# Mutations at a helical interface on a Pedobacter lipocalin-like protein

## The target and its site

The target is a lipocalin-like domain-containing protein from Pedobacter. Lipocalins are typically small β-barrel proteins, many of which carry greasy small molecules. The binder is a minibinder of 65 residues. All the structures and outcomes below are a model's computed view of the interface, and none is a laboratory measurement.

Target sequence: MKLIKTYLVMLLAALTFIGCKKQTSLDLSGTYTIKSSAKLFIPKNRNIATLTASDFADSRCPANAICVWEGVGTVKIKFKDEVKEQTIELCTGGCAVVSKSKAQDITLNNLNYTVELTELSPYPGTGTANSTKKATIVIKRK

Starting binder sequence: NQYNFEYIEDPEEQIAYLRRMARQTDDPQIRRILYEAARQYKKASPEQRKHILNPLRPILEKLAQ

Predicted starting complex, target first:
Amino acid sequence: MKLIKTYLVMLLAALTFIGCKKQTSLDLSGTYTIKSSAKLFIPKNRNIATLTASDFADSRCPANAICVWEGVGTVKIKFKDEVKEQTIELCTGGCAVVSKSKAQDITLNNLNYTVELTELSPYPGTGTANSTKKATIVIKRK
Amino acid sequence: NQYNFEYIEDPEEQIAYLRRMARQTDDPQIRRILYEAARQYKKASPEQRKHILNPLRPILEKLAQ
Repeated sequence: MKLIKTYLVMLLAALTFIGCKKQTSLDLSGTYTIKSSAKLFIPKNRNIATLTASDFADSRCPANAICVWEGVGTVKIKFKDEVKEQTIELCTGGCAVVSKSKAQDITLNNLNYTVELTELSPYPGTGTANSTKKATIVIKRK
Repeated sequence: NQYNFEYIEDPEEQIAYLRRMARQTDDPQIRRILYEAARQYKKASPEQRKHILNPLRPILEKLAQ
């Protein structure tokens, strides 16, 4: 009688451990395009991290003009995971002149990345100025 | 922001502002950009003046801090 009850308790304890899987942090490296009015979930079809882009500013010399300096474009990217939110500013163009960075380091879902702004669209003076603003970033595992 | 550099309607005041900001920076690249902008602004049409000023905004904002 006592041996049967002990076996059942041990069997129930073993069943509870069968469902316990070691979670590993997924590598979120990739190239992502984020529209100013949208949330982007990464990876696609999962809710591991959410990216948003805001505070688009663009003073770059228009493609159809001549300027004395190339200017810069900037955007703020917010990263949200299960633990925290963080916001970084990224720059494209003559960023060194204004002491701004084209890339920054983050920790996202327990992994470390470098995030670089590779495109801020539409580019000024291309005839698409009324198009939705977008930021293209490269997230690279460190 | 103490000044809205895009809204200085008097071209001579705009030129004077650009030259004043050029004198205040220790960065030789920024100084060169601002002096060239002031020189071209003097000769520029109204449309060309917008193209001179617009890319300078982040430089002038940095210097105003």

The site is mostly loop. Target residues S59, C61, P62, A65, I66, C67, V68, W69, G71 and S99 lie in loops, V72 lies in a strand, and V97 and V98 belong to a helix. The surface is therefore largely hydrophobic, with a few polar groups at its margins. The binder meets it with two helices. From helix 2, I30 lies against V97, I33 against W69, and E36 and Q40 against V68. From helix 3, H51 meets A65, P55 meets C67, P58 sits among S59, W69 and V72, I59 lies between W69 and V97, and K62 reaches V97, V98 and S99.

Each trial below starts from the working design, which is the best design up to that point, and a mutation is carried forward only if it improves on that design.

## Trial 1: Q40→F + P58→A + I59→T

This trial changes Q40 on helix 2 and P58 and I59 on helix 3. Together the mutations are expected to reduce affinity sharply, and the working design stays as it was. In that design Q40 rests on the target's V68, P58 fills the space by S59, W69 and V72, and I59 covers W69 and V97. The triple variant yields no pose the model trusts, so its new contacts cannot be read. A likely factor is that alanine and threonine offer less hydrophobic surface to W69 and its neighbors, but the trial cannot separate them from F40.

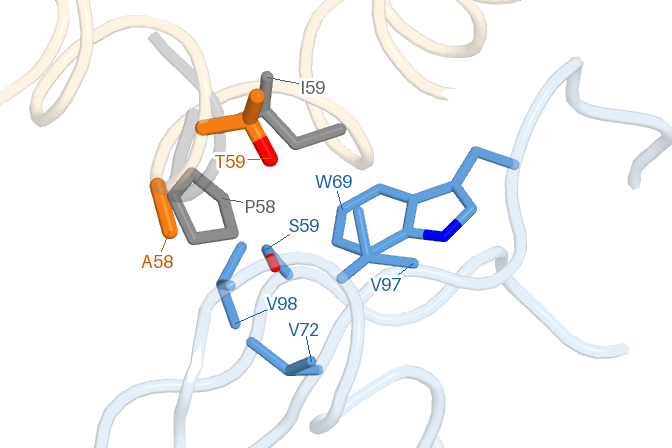
P58→A and I59→T laid onto the earlier design's pose, with the old side chains in gray, the new ones in orange and the target's S59, W69, V72, V97 and V98 in blue. In every panel, a dashed line is a polar contact in that particular model; a bond that most other predictions lack is treated as absent in the text.

## Trial 2: P55→F

Here a single mutation on helix 3 replaces a compact proline with a large aromatic ring. The variant is far inferior by the score and is dropped. P55 normally sits against the target's C67, in the loop that also carries V68 and W69. With F55 the model finds no reliable placement for the binder. The simplest inference is one of size: phenylalanine may be too bulky for the space that proline occupies.

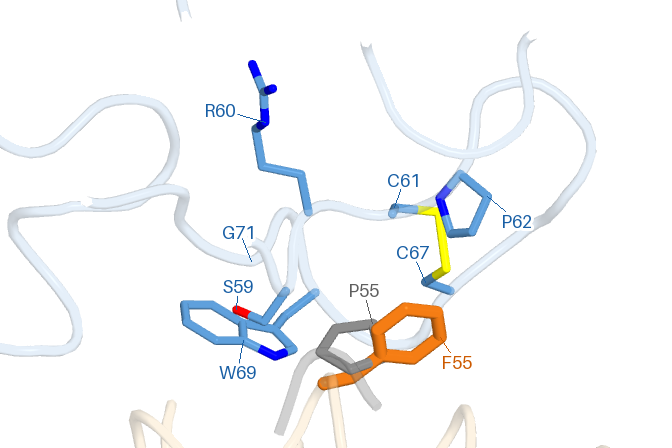
P55→F beside the target's S59, R60, C61, P62, C67, W69 and G71.

## Trial 3: P55→R + L56→F + P58→W

Three helix 3 positions change at once, all to large side chains. Computed binding goes down steeply, and the working design is kept. Before the change, P55 contacts the target's C67, L56 only grazes V68 and W69, and P58 nestles against S59, W69 and V72. Afterwards there is no dependable pose to compare. Added bulk along this face, and a positive charge at position 55 near a mostly uncharged loop, could both contribute, but nothing here isolates either one.

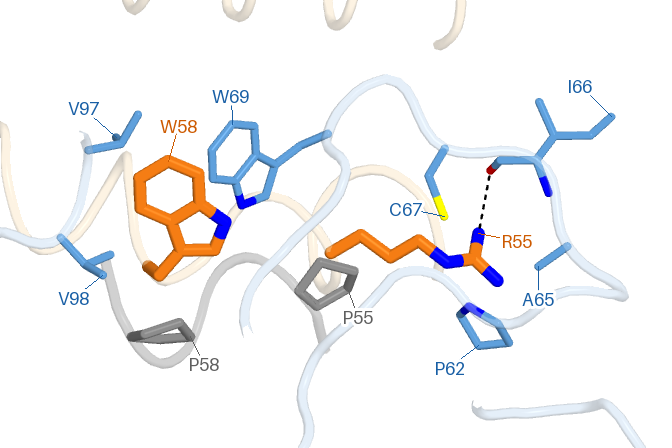
P55→R and P58→W with the target's P62, A65, I66, C67, W69, V97 and V98.

## Trial 4: I30→M + A37→V + I52→K

This set spans both helices: I30 and A37 are on helix 2, I52 on helix 3. It is expected to reduce affinity by a wide margin, so none of the three is carried forward. I30 lies against the target's V97, A37 comes only marginally close to V68, and I52 has no lasting contact with the target. The variant's pose is again too uncertain to interpret. Placing a charged lysine where a hydrophobic isoleucine stood may disturb the binder itself, but M30 and V37 are equally open to suspicion.

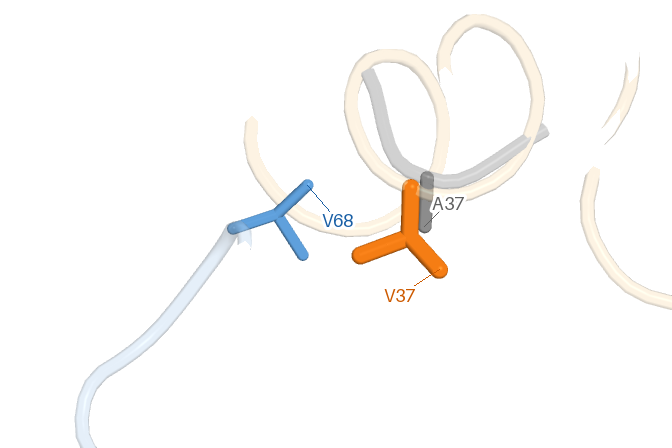
A37→V laid onto the earlier design's pose, near the target's V68.

## Trial 5: A37→V + P55→L + L56→V

These mutations place valine at position 37 on helix 2, and leucine and valine at positions 55 and 56 on helix 3. The combination is much inferior by the score, and the working design does not change. In it, A37 and L56 make only light contact with the target's V68, L56 also skims W69, and P55 covers C67. All three replacements are hydrophobic, yet the model cannot place the variant with confidence. Greasy character alone is evidently not enough here. Altered side-chain size is a plausible reason, though it cannot be assigned to one position.

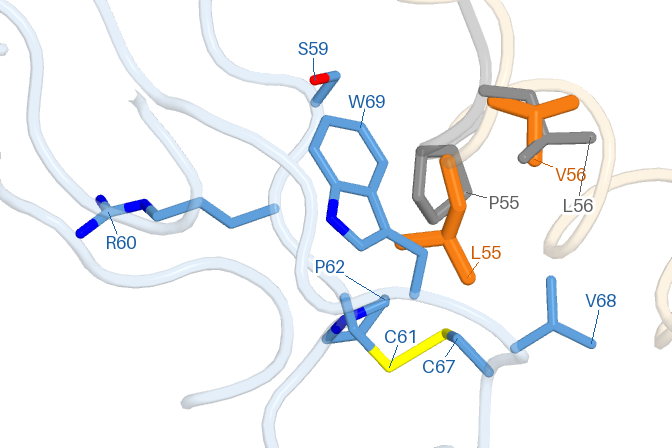
A37→V, P55→L and L56→V laid onto the earlier design's pose, with the target's S59, R60, C61, P62, C67, V68 and W69.

## Trial 6: P58→F

A lone mutation on helix 3 puts an aromatic ring in place of P58. Computed binding goes down, though less drastically than in the trials above, and proline is retained. This time the pose is readable. P58 contacts the target's S59, W69 and V72, whereas F58 keeps S59 and V72, gives up W69, and spreads to A57, T74 and K100. The larger ring thus finds more neighbors without a predicted gain, perhaps because its bulk forces a less favorable fit.

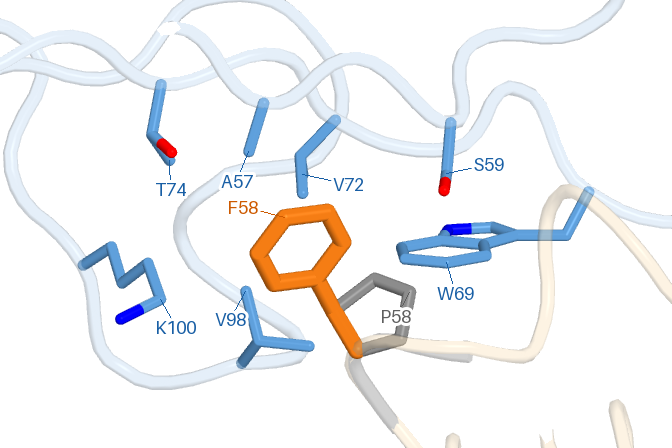
P58→F among the target's A57, S59, W69, V72, T74, V98 and K100.

## Trial 7: E36→K + Q40→E + K62→F

Two of these mutations lie one helical turn apart on helix 2, and the third is near the end of helix 3. The trio is expected to enhance affinity, and all three mutations enter the working design. K36 and E40 still rest on the target's V68, as E36 and Q40 did. At position 62, the lysine side chain had hydrogen bonds to the backbone of V97 and to S99, along with contact to V98; F62 gives up those bonds and lies against V98 and S99. An aromatic ring suits the hydrophobic V98, and K36 and E40 carry opposite charges that could attract within the helix. Both are inferences, and the gain belongs to the set.

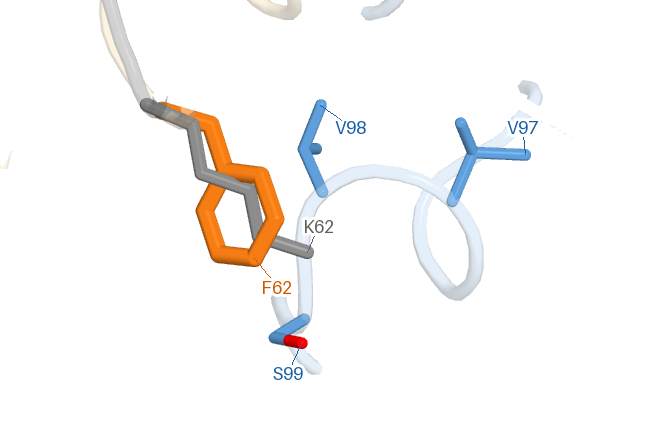
K62→F with the target's V97, V98 and S99.

## Trial 8: P55→F

The helix 3 mutation of trial 2 returns, now in the improved background. It is again far inferior by the score, and P55 stays. The pose can now be read, and it looks busy: P55 touched C67, while F55 contacts the target's R60, C61, P62 and A65, and its backbone hydrogen-bonds to W69. A37 also comes to rest on V68. These added contacts do not explain the large predicted loss. As in trial 2, the ring's size remains the most economical suspect.

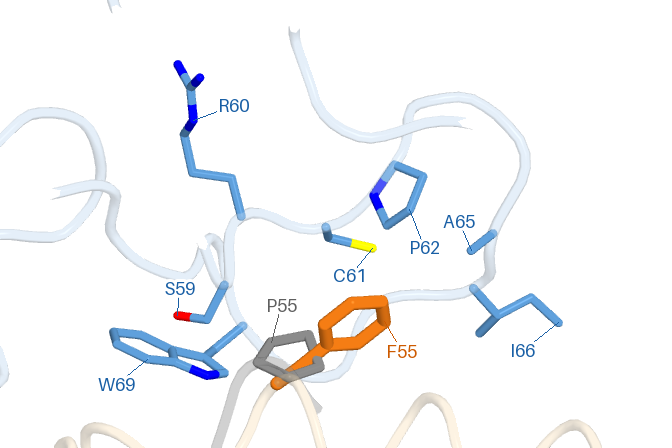
P55→F in the updated design, with the target's S59, R60, C61, P62, A65, I66 and W69.

## Trial 9: I52→Y

I52, on helix 3, is at most a marginal neighbor of the target's V68. Its mutation to tyrosine is expected to reduce affinity, and the isoleucine is kept. Y52 trades that faint contact for an equally faint one with I66. Elsewhere A37 settles on V68, the N54 side chain hydrogen-bonds to the backbone of D58, and the N54 backbone hydrogen-bonds to S59. The contacts therefore do not account for the decline. A larger, more polar side chain may suit the surroundings of I52 less well.

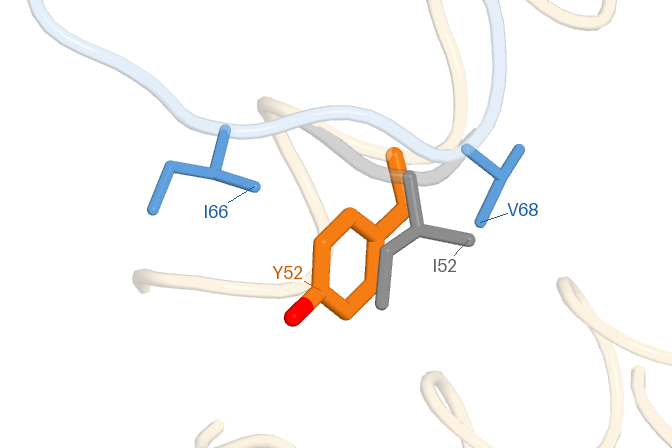
I52→Y near the target's I66 and V68.

## Trial 10: A37→G

This mutation strips the small side chain from position 37 on helix 2. Computed binding goes up, and G37 joins the working design. The residue itself is as marginal as before, only skimming the target's V68. The visible change is in its neighbor on helix 3, where L56 now lies firmly against V68. Removing the methyl group may leave more room between the helices and the loop, an inference that rests on size alone.

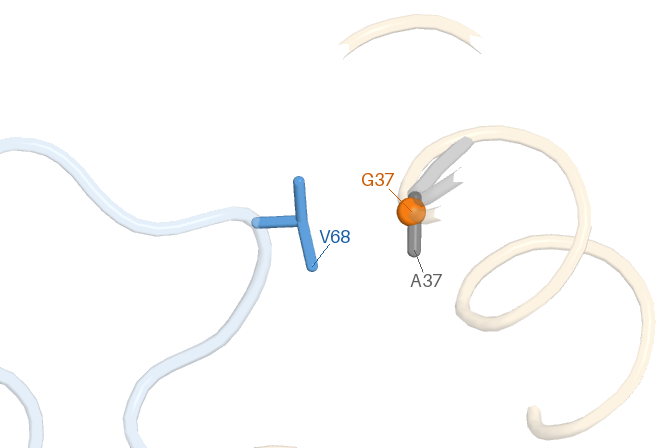
A37→G beside the target's V68.

## Trial 11: K36→E

Here helix 2 regains the glutamate that position 36 had at the start, with the other accepted mutations left in place. The variant is inferior by the score, so K36 remains. Either side chain rests on the target's V68, but with E36 the contact between L56 and V68 disappears. Charge offers a possible reason: E36 would sit one helical turn from E40, and two negative charges repel where lysine and glutamate could attract.

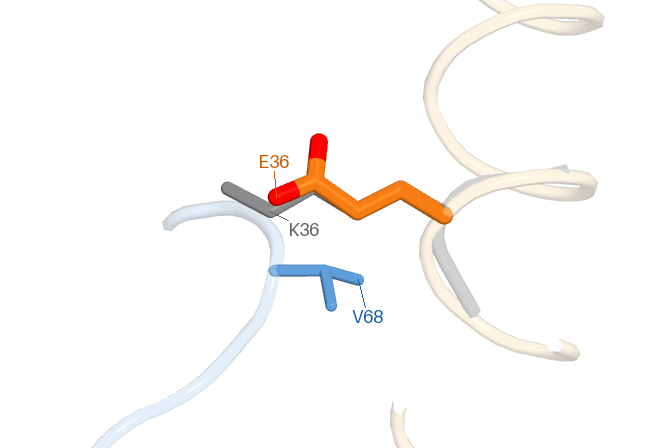
K36→E against the target's V68.

## Trial 12: E40→S + N54→T + F62→Y

One mutation on helix 2 is combined with two on helix 3. Together they are expected to reduce affinity, and the working design stands. S40 makes only slight contact with the target's V68, where E40 lay against it. T54 approaches S59 more closely than N54 did, and Y62 keeps V98 and S99 while adding a hydrogen bond to S99. P55 also gains C61 and W69, but L56 loses V68. The shorter serine and the weakened contacts at V68 may outweigh the gains, although the trial does not show which mutation is responsible.

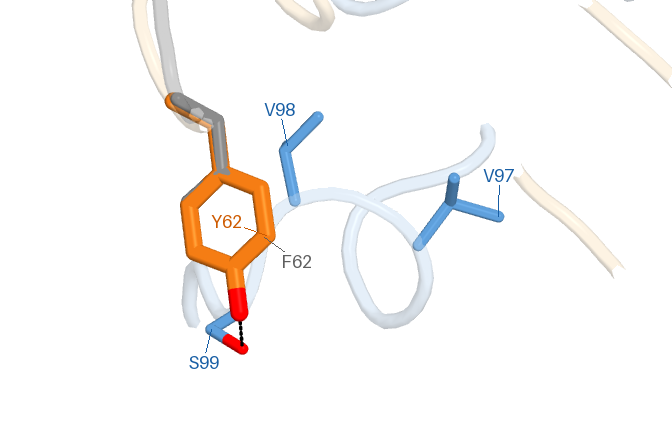
F62→Y with the target's V97, V98 and S99.

## Trial 13: N1→S

N1 lies in the loop at the start of the binder and has no steady contact with the target. Changing it to serine leaves computed binding essentially level, and N1 is retained. S1 comes only fleetingly near the target's K133. Swapping one small polar residue for another, away from the main interface, would be expected to matter little.

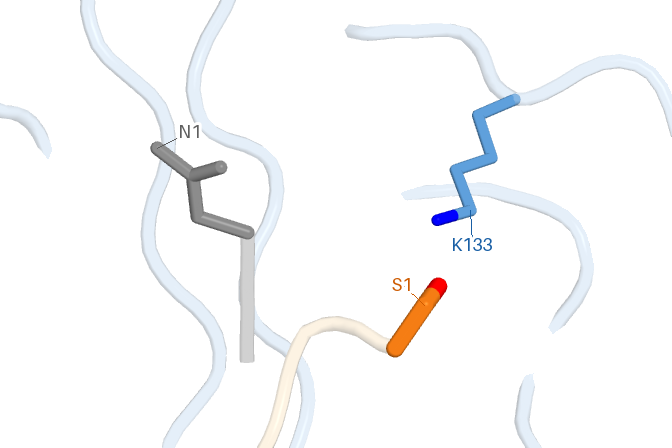
N1→S near the target's K133, with the old binder laid onto the new pose.

## Trial 14: Y3→W + K36→R + I59→N

This trial touches the N-terminal loop, helix 2 and helix 3. Computed binding falls heavily, and none of the mutations is kept. Y3 has no steady target contact, K36 rests on the target's V68, and I59 covers W69 and V97. No trustworthy pose emerges for the variant. The most suggestive change is at position 59, where polar asparagine replaces a hydrophobic side chain facing hydrophobic partners, but the grouping leaves that unproven.

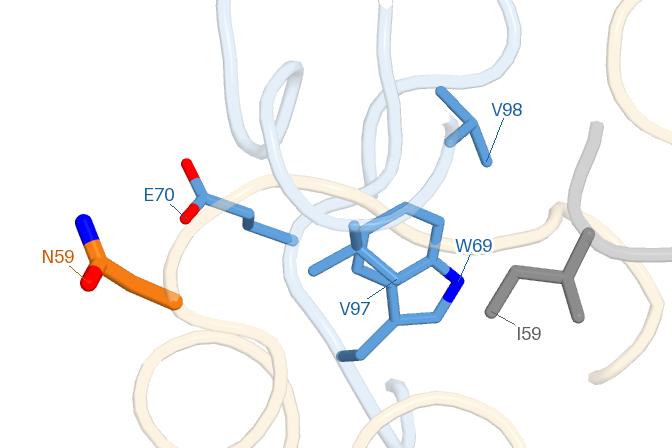
I59→N laid onto the earlier design's pose, with the target's W69, E70, V97 and V98.

## Trial 15: L56→V

A single mutation shortens the side chain at position 56 on helix 3. It is far inferior by the score, and leucine stays. L56 lies closely against the target's V68; V56 merely skims V68 and W69. A new hydrogen bond from the N54 backbone to S59 does not offset the predicted loss. Both residues are hydrophobic, so the smaller reach of valine is a reasonable explanation.

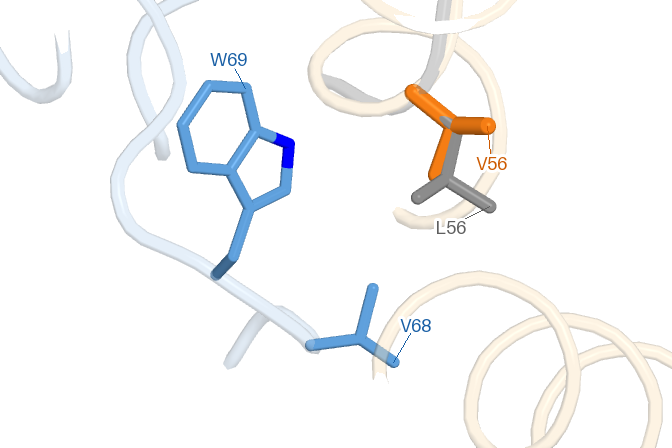
L56→V beside the target's V68 and W69.

## Trial 16: I30→R

On helix 2, a long, charged side chain takes the place of I30. The mutation is expected to reduce affinity, and the working design keeps isoleucine. R30 still contacts the target's V97, and its side chain also hydrogen-bonds to the V97 backbone. Q29 and I33 move onto V97 as well. Despite this richer set of contacts the prediction worsens, possibly because a positive charge is poorly matched to a hydrophobic patch.

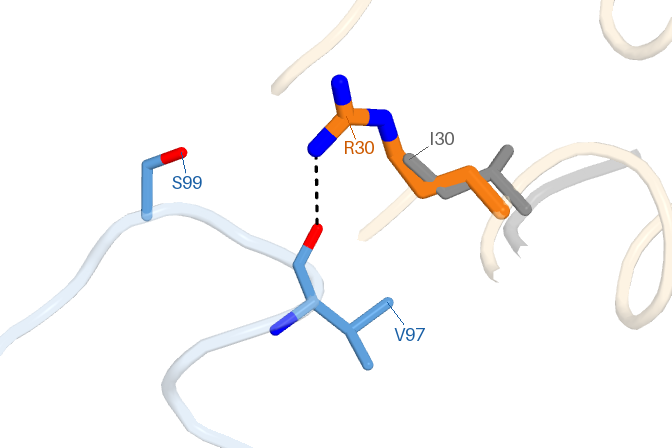
I30→R with the target's V97 and S99.

## Trial 17: N1→M

The N-terminal loop residue changes again, this time to a longer, hydrophobic side chain. The outcome is practically indistinguishable from the working design, which keeps N1. Neither N1 nor M1 makes steady contact with the target, and that absence is consistent with the flat result.

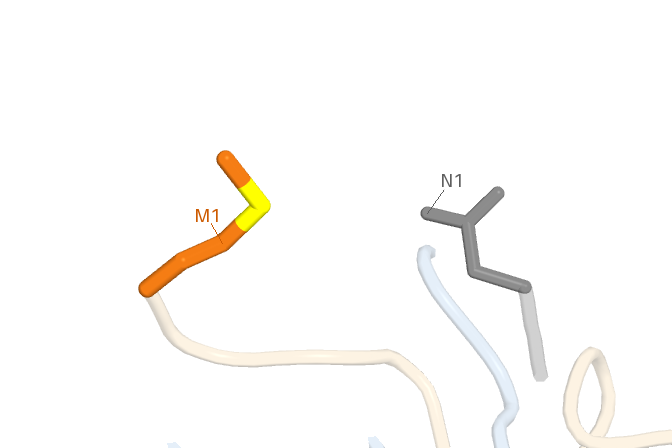
N1→M with the old binder laid onto the new pose, where no target residue is close enough to be drawn.

## Trial 18: Y3→P

Y3, also in the N-terminal loop, gives way to proline. By the score the two designs are nearly equal, and Y3 is retained. The position has no steady contact with the target before or after, so the loss of an aromatic ring removes nothing visible from the interface.

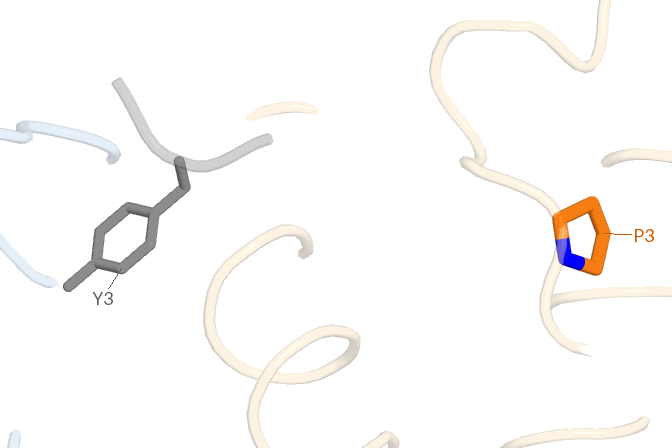
Y3→P with the old binder laid onto the new pose, where no target residue is close enough to be drawn.

## The final design

The best design carries E36→K, A37→G, Q40→E and K62→F, and its predicted affinity is far better than that of the start. The model is confident in its interface.

Final binder sequence: NQYNFEYIEDPEEQIAYLRRMARQTDDPQIRRILYKGAREYKKASPEQRKHILNPLRPILEFLAQ

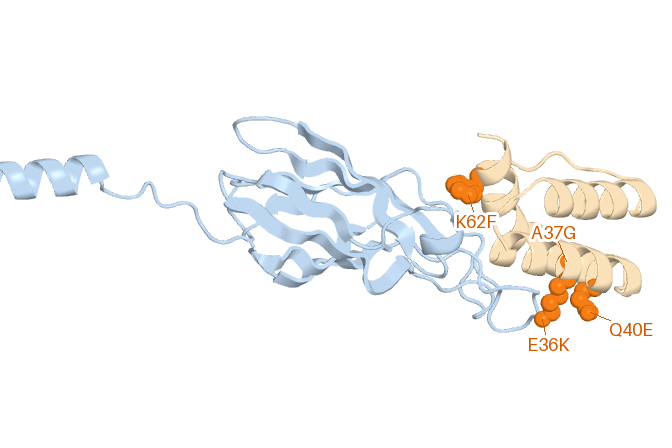
The whole final complex, with the target in pale blue, the binder in pale orange and the side chains that differ from the start as orange spheres.

## What this target wants from a binder

The predictions favor a compact, mostly hydrophobic face built from two helices. On helix 2, I30 covers the target's V97 and I33 covers W69. Arginine at position 30 is predicted to be worse even with an added hydrogen bond; I33 is never varied, so its importance is inferred only from its contact. Position 36 favors lysine over glutamate in the working design, a comparison made directly. E40 arrives as part of a successful set, so its own value is less certain. Between them, position 37 favors glycine over alanine; valine fails there only in company.

On helix 3, P55 and P58 are best left as prolines. Phenylalanine is predicted to be worse at both when tested alone, and the other replacements fail within combinations. L56 should keep its full length against V68, since valine alone is much worse. I59 probably needs to stay hydrophobic between W69 and V97, though its polar replacements were never tested alone. F62 suits V98 and S99, but its benefit is not isolated either. H51 touches A65 and remains untested.

The things to avoid are bulk at the prolines, charge at position 30 and a shortened side chain at position 56. I52 also merits caution, since tyrosine is predicted to be worse there despite little target contact. The N-terminal loop is more forgiving: the single mutations at positions 1 and 3 barely alter the prediction. Finally, extra contacts are a poor guide on their own, because F55, F58 and R30 all gain some and are still predicted to bind less well.